# Substitutions in a minibinder against a bacterial copper chaperone

The target is a bacterial copper chaperone, or one domain of it.

Target sequence: MAEANFTFTVEGMHCSGCANLVRSILEDDVEGVTKAVVDLDRKEVEITAEDGTFNQQNAAEIMVKNGYKLV

Starting binder: SREIVEDFRRYAENYIRFLRQKARRMPRKARRFREIIRSLRRYVAELQRALRNGASARELQRMKDRYMNRVFRNYERAR

Modelled complex:
């Protein structure tokens, strides 16, 4: 099984708790995501995901439903 | 000071939205997620009260950090 890394900007994160929530949303609710690492200072997330399963548009829609914008 | 409390309120709103969705998808765990939701609402009220009573920015930040840590731990145990 091949995994790939993706890096996105996340708008709406203002604190360490927000970073933990973003990680939980991505790891628990987005199919294919195996790990999410948040850099709060850069407002970025690095996603490790199964190639062929991870869908960026689906991830962005799930994030928006939870108050964050994945760019 | 007011900004600290508003930041927590927005975080709590987002977390509550997330937990409600989780509770619908995982009915056997829904009670645990609803308990976290109740805690988040209580923490917002406690921060708002502390602000009205003149709590310093430092005190509000310490309360916020403590509450966020509790929520994270409770979610990790529940999920």

Every structure and every effect on binding described here is predicted by computation, not measured.

Design 1. With F18H and M68V in the starting binder, predicted affinity falls sharply. In the binder's first helix, Phe18 lies against target Leu21, Ser24, Ile25 and Asn66; the smaller, more polar histidine keeps only Leu21 and Ile25. In the third helix, valine lacks methionine's reach to target Cys15 and only grazes Gly17. Either loss of nonpolar contact could be responsible.

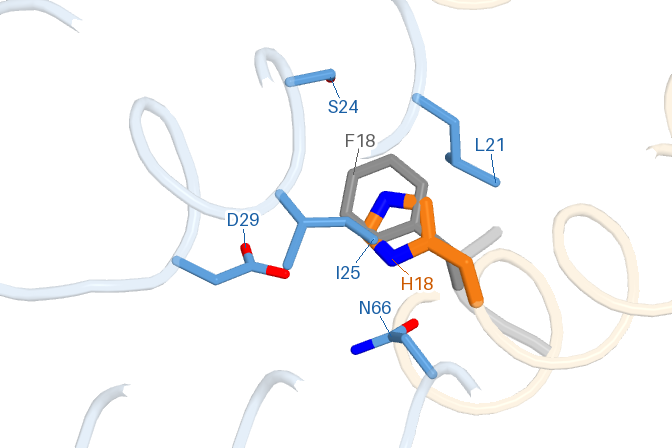
F18H near target Leu21, Ser24, Ile25 and Asn66, with the old side chain gray, the new one orange and target residues blue. Here and below, any dashes link polar atoms that lie close in one sampled model; some don't hold up in repeat predictions, and the text doesn't count them.

Design 2. K22R and E76R raise predicted affinity, and this design becomes the running best. Binder Arg22 keeps lysine's salt bridge to target Asp29 and adds a hydrogen bond to the backbone of Asp28. Binder Arg76 sits near the like-charged target Arg23, so Arg22 seems the likelier contributor, though neither is tested alone.

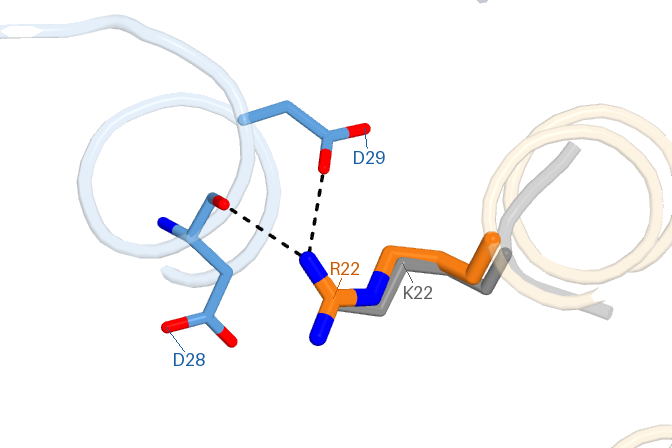
K22R beside target Asp28 and Asp29.

Design 3. R25Y and F72G bring a large fall in predicted affinity. Tyrosine has no charge to sustain binder Arg25's salt bridge with target Asp29, and glycine removes the ring that rests on target Asn20.

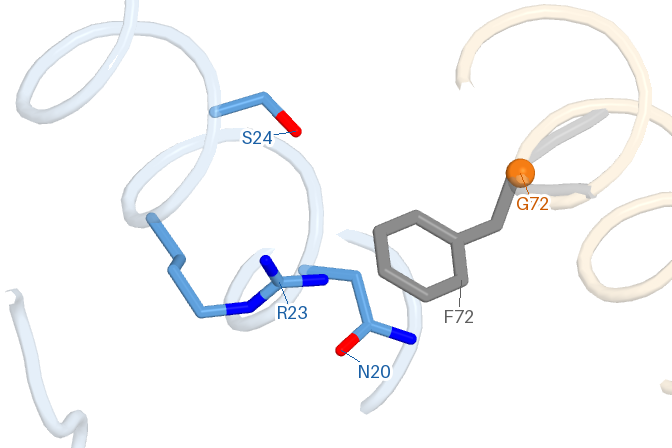
F72G with target Asn20, Arg23 and Ser24.

Design 4. After Y11F, Y15M and R79K, predicted affinity rises, and all three pass into the running best. Lacking tyrosine's hydroxyl, binder Phe11 stays on target Gly17 and shifts from Cys18 to Cys15, while binder Asp7 gains hydrogen bonds to target Ser16. The binder's Met15 only brushes target Leu21, and its terminal Lys79 preserves the salt bridge to target Asp28. The credit cannot be divided.

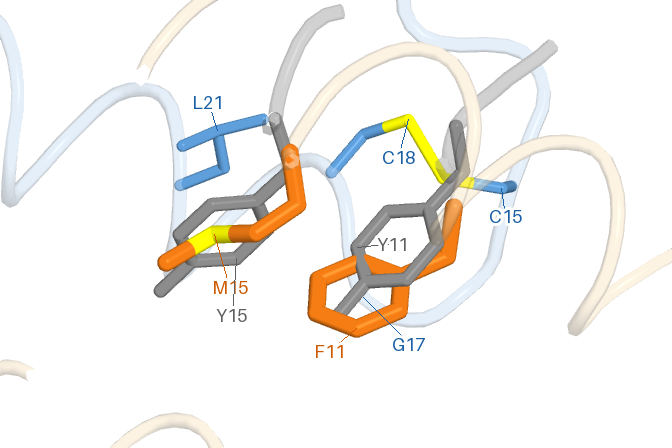
Y11F and Y15M near target Cys15, Gly17, Cys18 and Leu21.

Design 5. D7H, R22H and K64Y lower predicted affinity steeply. Binder His7 touches target His14 and Cys15 but loses the hydrogen bonds to Ser16, and binder Tyr64 trades a bond to Ser16 for one to Gly17's backbone. Binder His22 hydrogen-bonds to target Asp29, but being mostly neutral it is probably a poor replacement for a salt bridge.

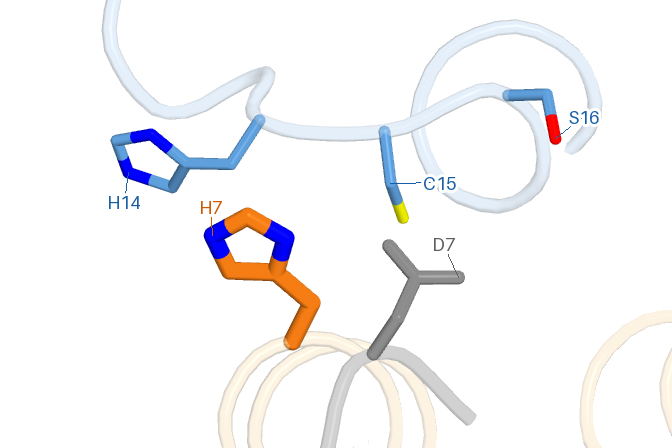
D7H beside target His14, Cys15 and Ser16.

Design 6. With F11K, F18S and F72Y, predicted affinity falls far, and the binder cannot be placed reliably on the target. The original rings cover the target from Cys15 to Ile25. Making all three positions more polar plausibly disrupts that hydrophobic contact, but there are no trustworthy new contacts to inspect.

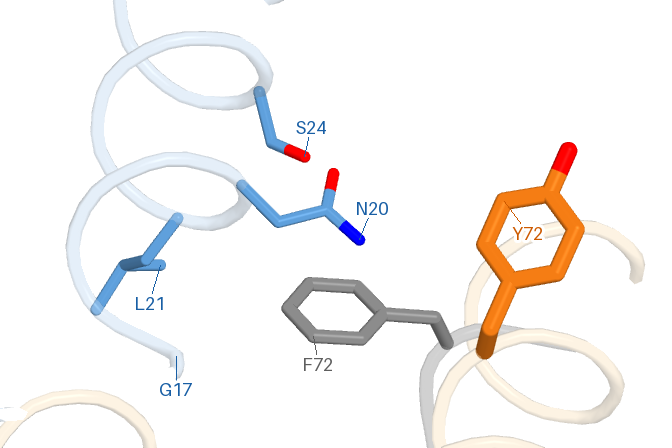
F72Y, overlaid on the earlier pose, with target Asn20, Leu21 and Ser24.

Design 7. F72M and Y75H send predicted affinity far down. In the third helix, methionine keeps binder Phe72's contact with target Asn20 but not Leu21. Histidine, shorter than tyrosine, loses binder Tyr75's hydrogen bond to target Asp28.

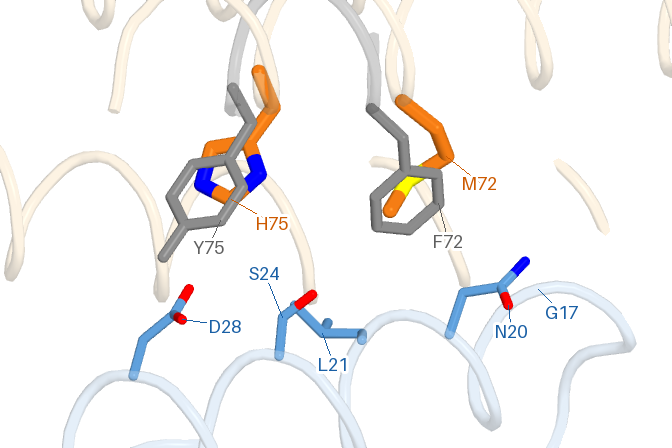
F72M and Y75H near target Asn20, Leu21, Ser24 and Asp28.

Design 8. R10S and F18Y leave predicted affinity about level, so the running best stands. Binder Arg10 only skims target His14 and Cys15, leaving serine little to lose. Binder Tyr18 retains a six-membered ring against target Leu21 and Ile25 and hydrogen-bonds to Asp29, although the pair yields no net gain.

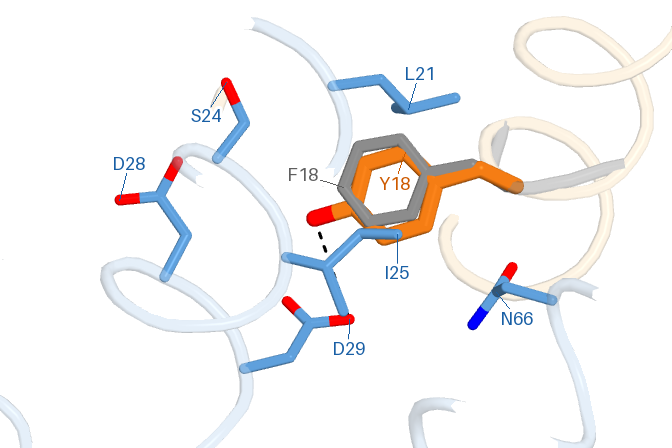
F18Y among target Leu21, Ile25, Asp29 and Asn66.

Design 9. F11L and F72H produce a steep fall in predicted affinity. Binder Leu11 exchanges target Cys15 for Cys18 and Leu21, and binder Asp7 loses its hold on target Cys15 and Ser16. Binder His72, like methionine before it, reaches target Asn20 but misses Leu21, a recurring loss that may matter.

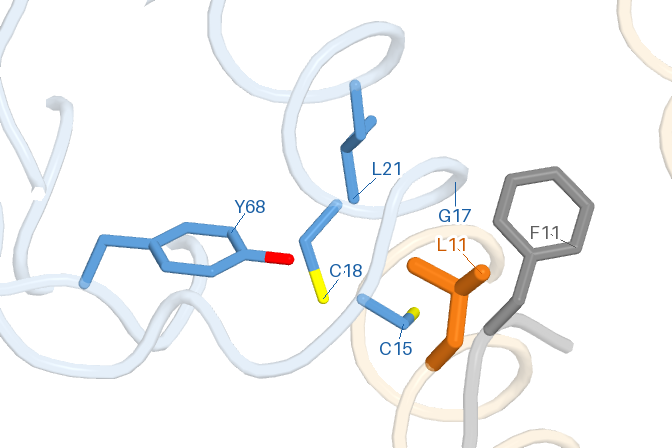
F11L with target Cys15, Gly17, Cys18 and Leu21.

Design 10. Under R25I and Y75K, predicted affinity falls heavily. Binder Ile25 gives up the salt bridge to target Asp29 and finds no lasting partner. Binder Lys75 forms a salt bridge with target Asp28 and a hydrogen bond to Ser24, but these apparently cannot make up for losing the arginine, the tyrosine ring or both.

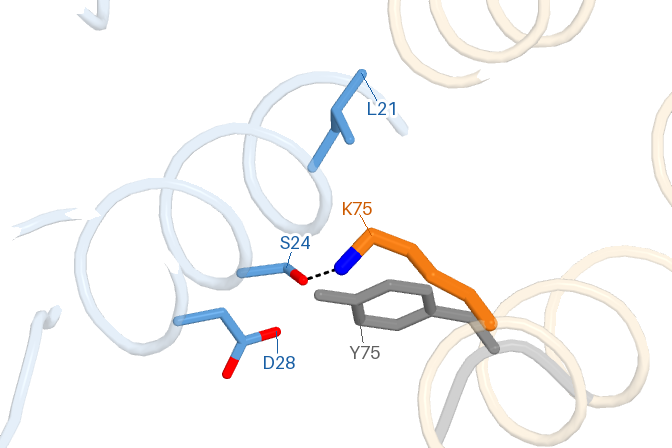
Y75K near target Ser24 and Asp28.

Design 11. F18L and Q21S cut predicted affinity sharply. Binder Leu18 keeps target Ile25 but loses Leu21 and Ser24, suggesting that hydrophobicity without a ring's breadth is insufficient. Serine, meanwhile, is too short for binder Gln21's hydrogen bonds to target Asn66 and the backbone of Lys65.

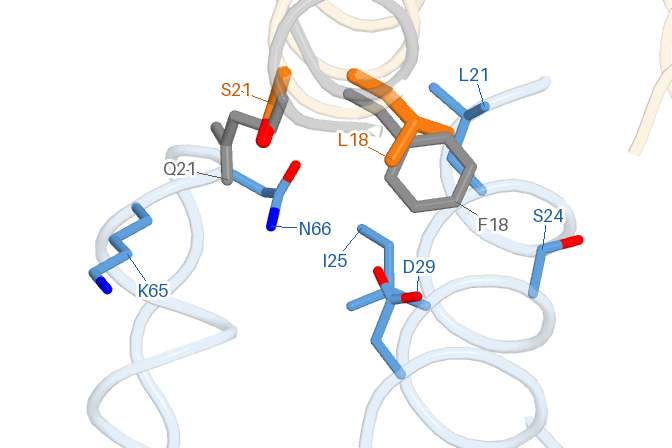
F18L and Q21S with target Leu21, Ile25, Lys65 and Asn66.

Design 12. With M15R and Q21Y, the fall in predicted affinity is large, and no dependable binding arrangement emerges. Arginine would bring charge near target Leu21, and tyrosine would replace the amide that bonds to target Lys65 and Asn66. Both explanations are inferred from the earlier structure.

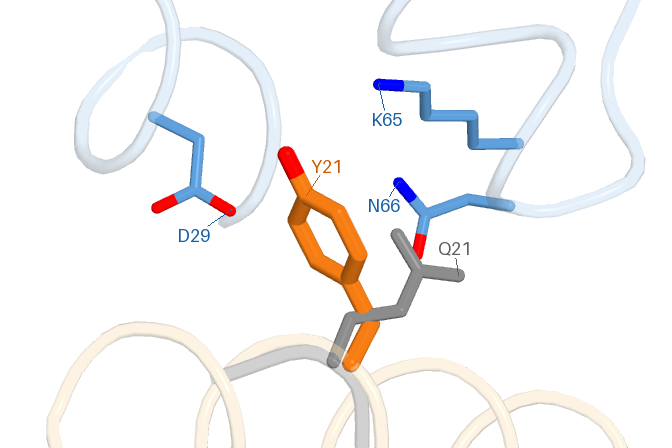
Q21Y, overlaid on the earlier pose, near target Asp29, Lys65 and Asn66.

Design 13. R10Y, F18Y and Y75F make predicted affinity fall a long way. Binder Tyr18 repeats its contacts from design 8, where it is tolerated, so suspicion rests on the other two. Binder Tyr10 engages target Gly12, His14 and Cys18, while binder Asp7 loses its bonds to target Ser16. Binder Phe75 lacks the hydroxyl that bonds to target Asp28, which suggests that a ring alone is not enough there.

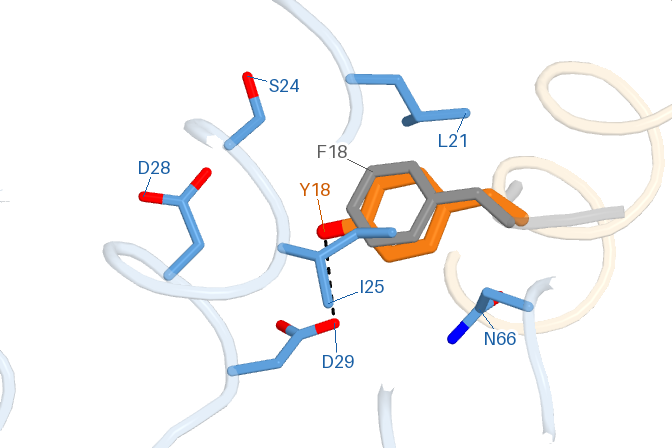
F18Y with target Leu21, Ser24, Ile25, Asp29 and Asn66.

Design 14. R10E and Y75G lead to a large fall in predicted affinity. Binder Glu10 settles against target His14 and Cys15, whereas binder Gly75 makes no steady contact. Losing tyrosine's ring and its bond to target Asp28 is the more evident cost, though the charge reversal may contribute.

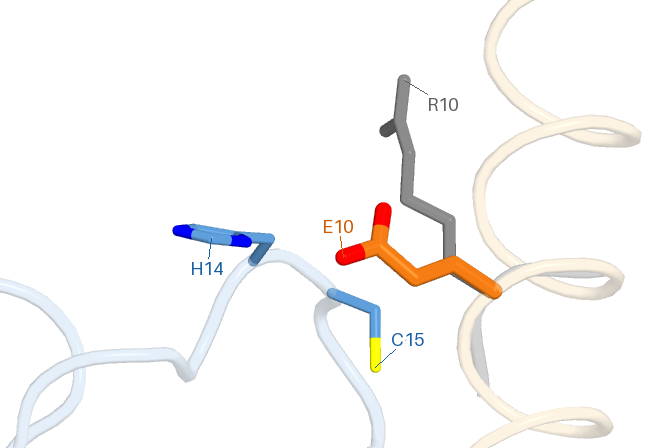
R10E beside target His14 and Cys15.

Design 15. R25D, Y75L and K79L lower predicted affinity greatly and leave the binder's position uncertain. The substitutions remove salt bridges to target Asp28 and Asp29, along with the hydroxyl that bonds to Asp28. Binder Asp25 would also be expected to repel this acidic patch.

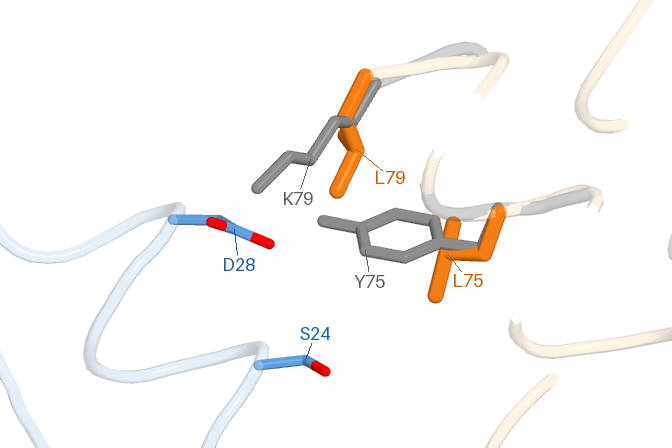
K79L and Y75L, overlaid on the earlier pose, near target Ser24 and Asp28.

Design 16. With R10H and M68I, predicted affinity rises, and both join the running best. Binder His10 rests on target His14 and hydrogen-bonds to the backbone of Gly12, engaging a loop that arginine hardly touches. Binder Ile68 keeps methionine's contact with target Gly17. Elsewhere, binder Phe11, Asn14 and Met15 gain contact with target Cys18, Tyr68 and Leu21 respectively, while binder Asp7 loses its bonds to target Ser16. Tyr10 brings similar shifts in design 13, so they do not ensure a gain.

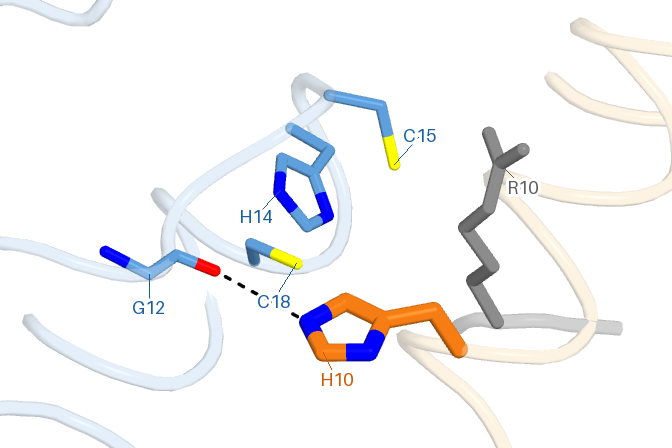
R10H with target Gly12, His14, Cys15 and Cys18.

Design 17. F11S and F18L cause predicted affinity to fall steeply, with no credible placement of the binder. Both original rings touch target Leu21, and between them they span Gly17 to Ile25. The smaller side chains probably leave too much of this surface uncovered.

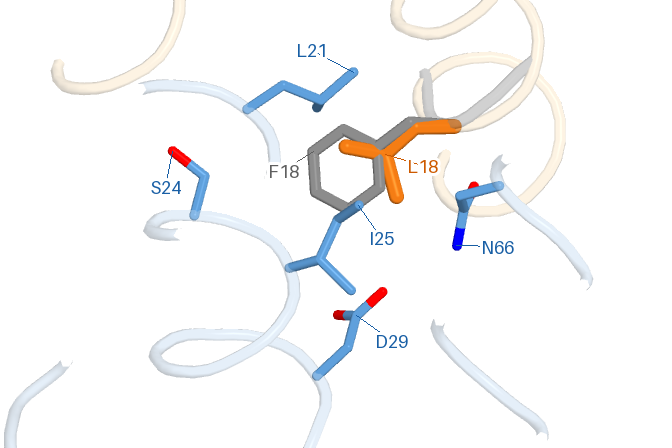
F18L, overlaid on the earlier pose, near target Leu21, Ser24, Ile25 and Asn66.

Design 18. After E35A, L51F and N74A, predicted affinity is essentially unchanged, and none is carried forward. Binder positions 35 and 51 lie in the second helix and 74 in the third. None makes lasting contact with the target before or after, which fits the result.

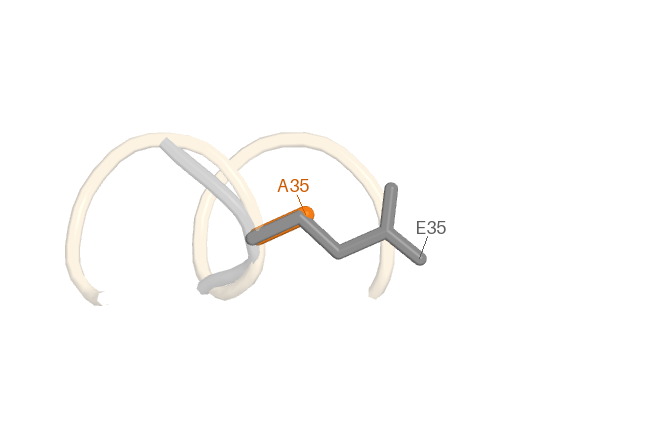
E35A, with no target residue close enough to draw.

Design 19. F18W, F72Q and Y75K give a large fall in predicted affinity. Binder Trp18 keeps target Leu21, Ser24 and Ile25, trading Asn66 for a hydrogen bond to Asp29. Binder Gln72 loses target Leu21, and binder Lys75 leaves target Asp28 for Asn20 and Ser24. With those losses alongside it, tryptophan's own effect remains unresolved.

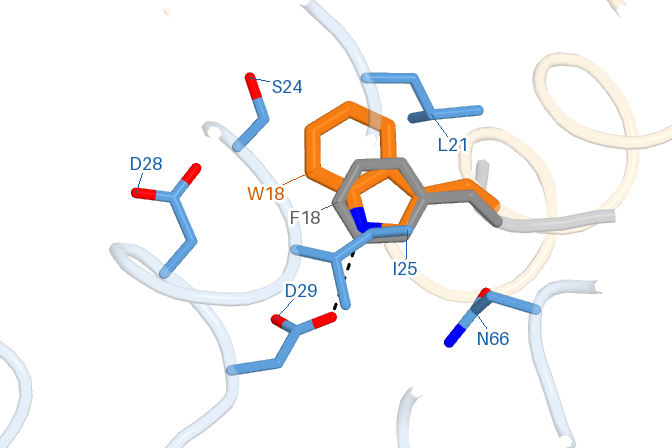
F18W with target Leu21, Ser24, Ile25, Asp29 and Asn66.

The best overall is design 16, which carries R10H, Y11F, Y15M, K22R, M68I, E76R and R79K. Its predicted affinity is far above that of the starting binder, and its interface is modelled with confidence.

Final binder: SREIVEDFRHFAENMIRFLRQRARRMPRKARRFREIIRSLRRYVAELQRALRNGASARELQRMKDRYINRVFRNYRRAK

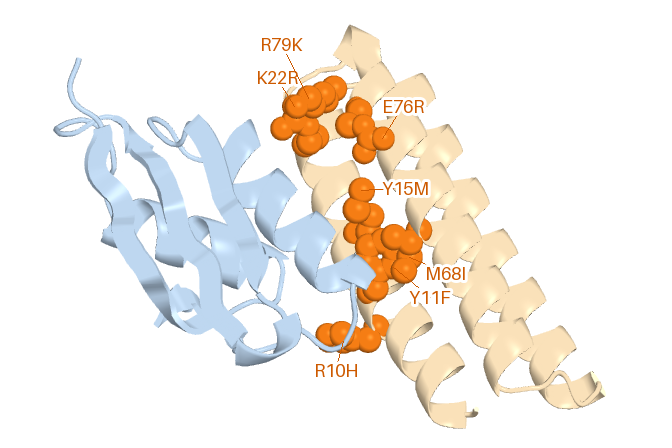
The final complex, with the target pale blue, the binder pale orange and side chains that differ from the start as orange spheres.

The predictions favor a nonpolar center built around target Leu21, with phenylalanines at binder positions 11, 18 and 72. Tyrosine appears tolerable at 18, and the best design fills out this center with binder Met15 and Ile68. Toward target Asp28 and Asp29, the predictions favor arginines at binder positions 22 and 25, a positive side chain at 79, and tyrosine at 75, which supplies both ring and hydroxyl. At the edges, they favor binder Gln21 for hydrogen bonds to target Lys65 and Asn66, and binder His10 against target Gly12 and His14.

They argue against shrinking the central rings or putting small polar or charged groups in their place, removing positive charge opposite the acidic patch, and replacing binder Gln21 or Tyr75. Because every design changes several residues together, these preferences are inferences, strongest where the same loss recurs with different accompanying substitutions.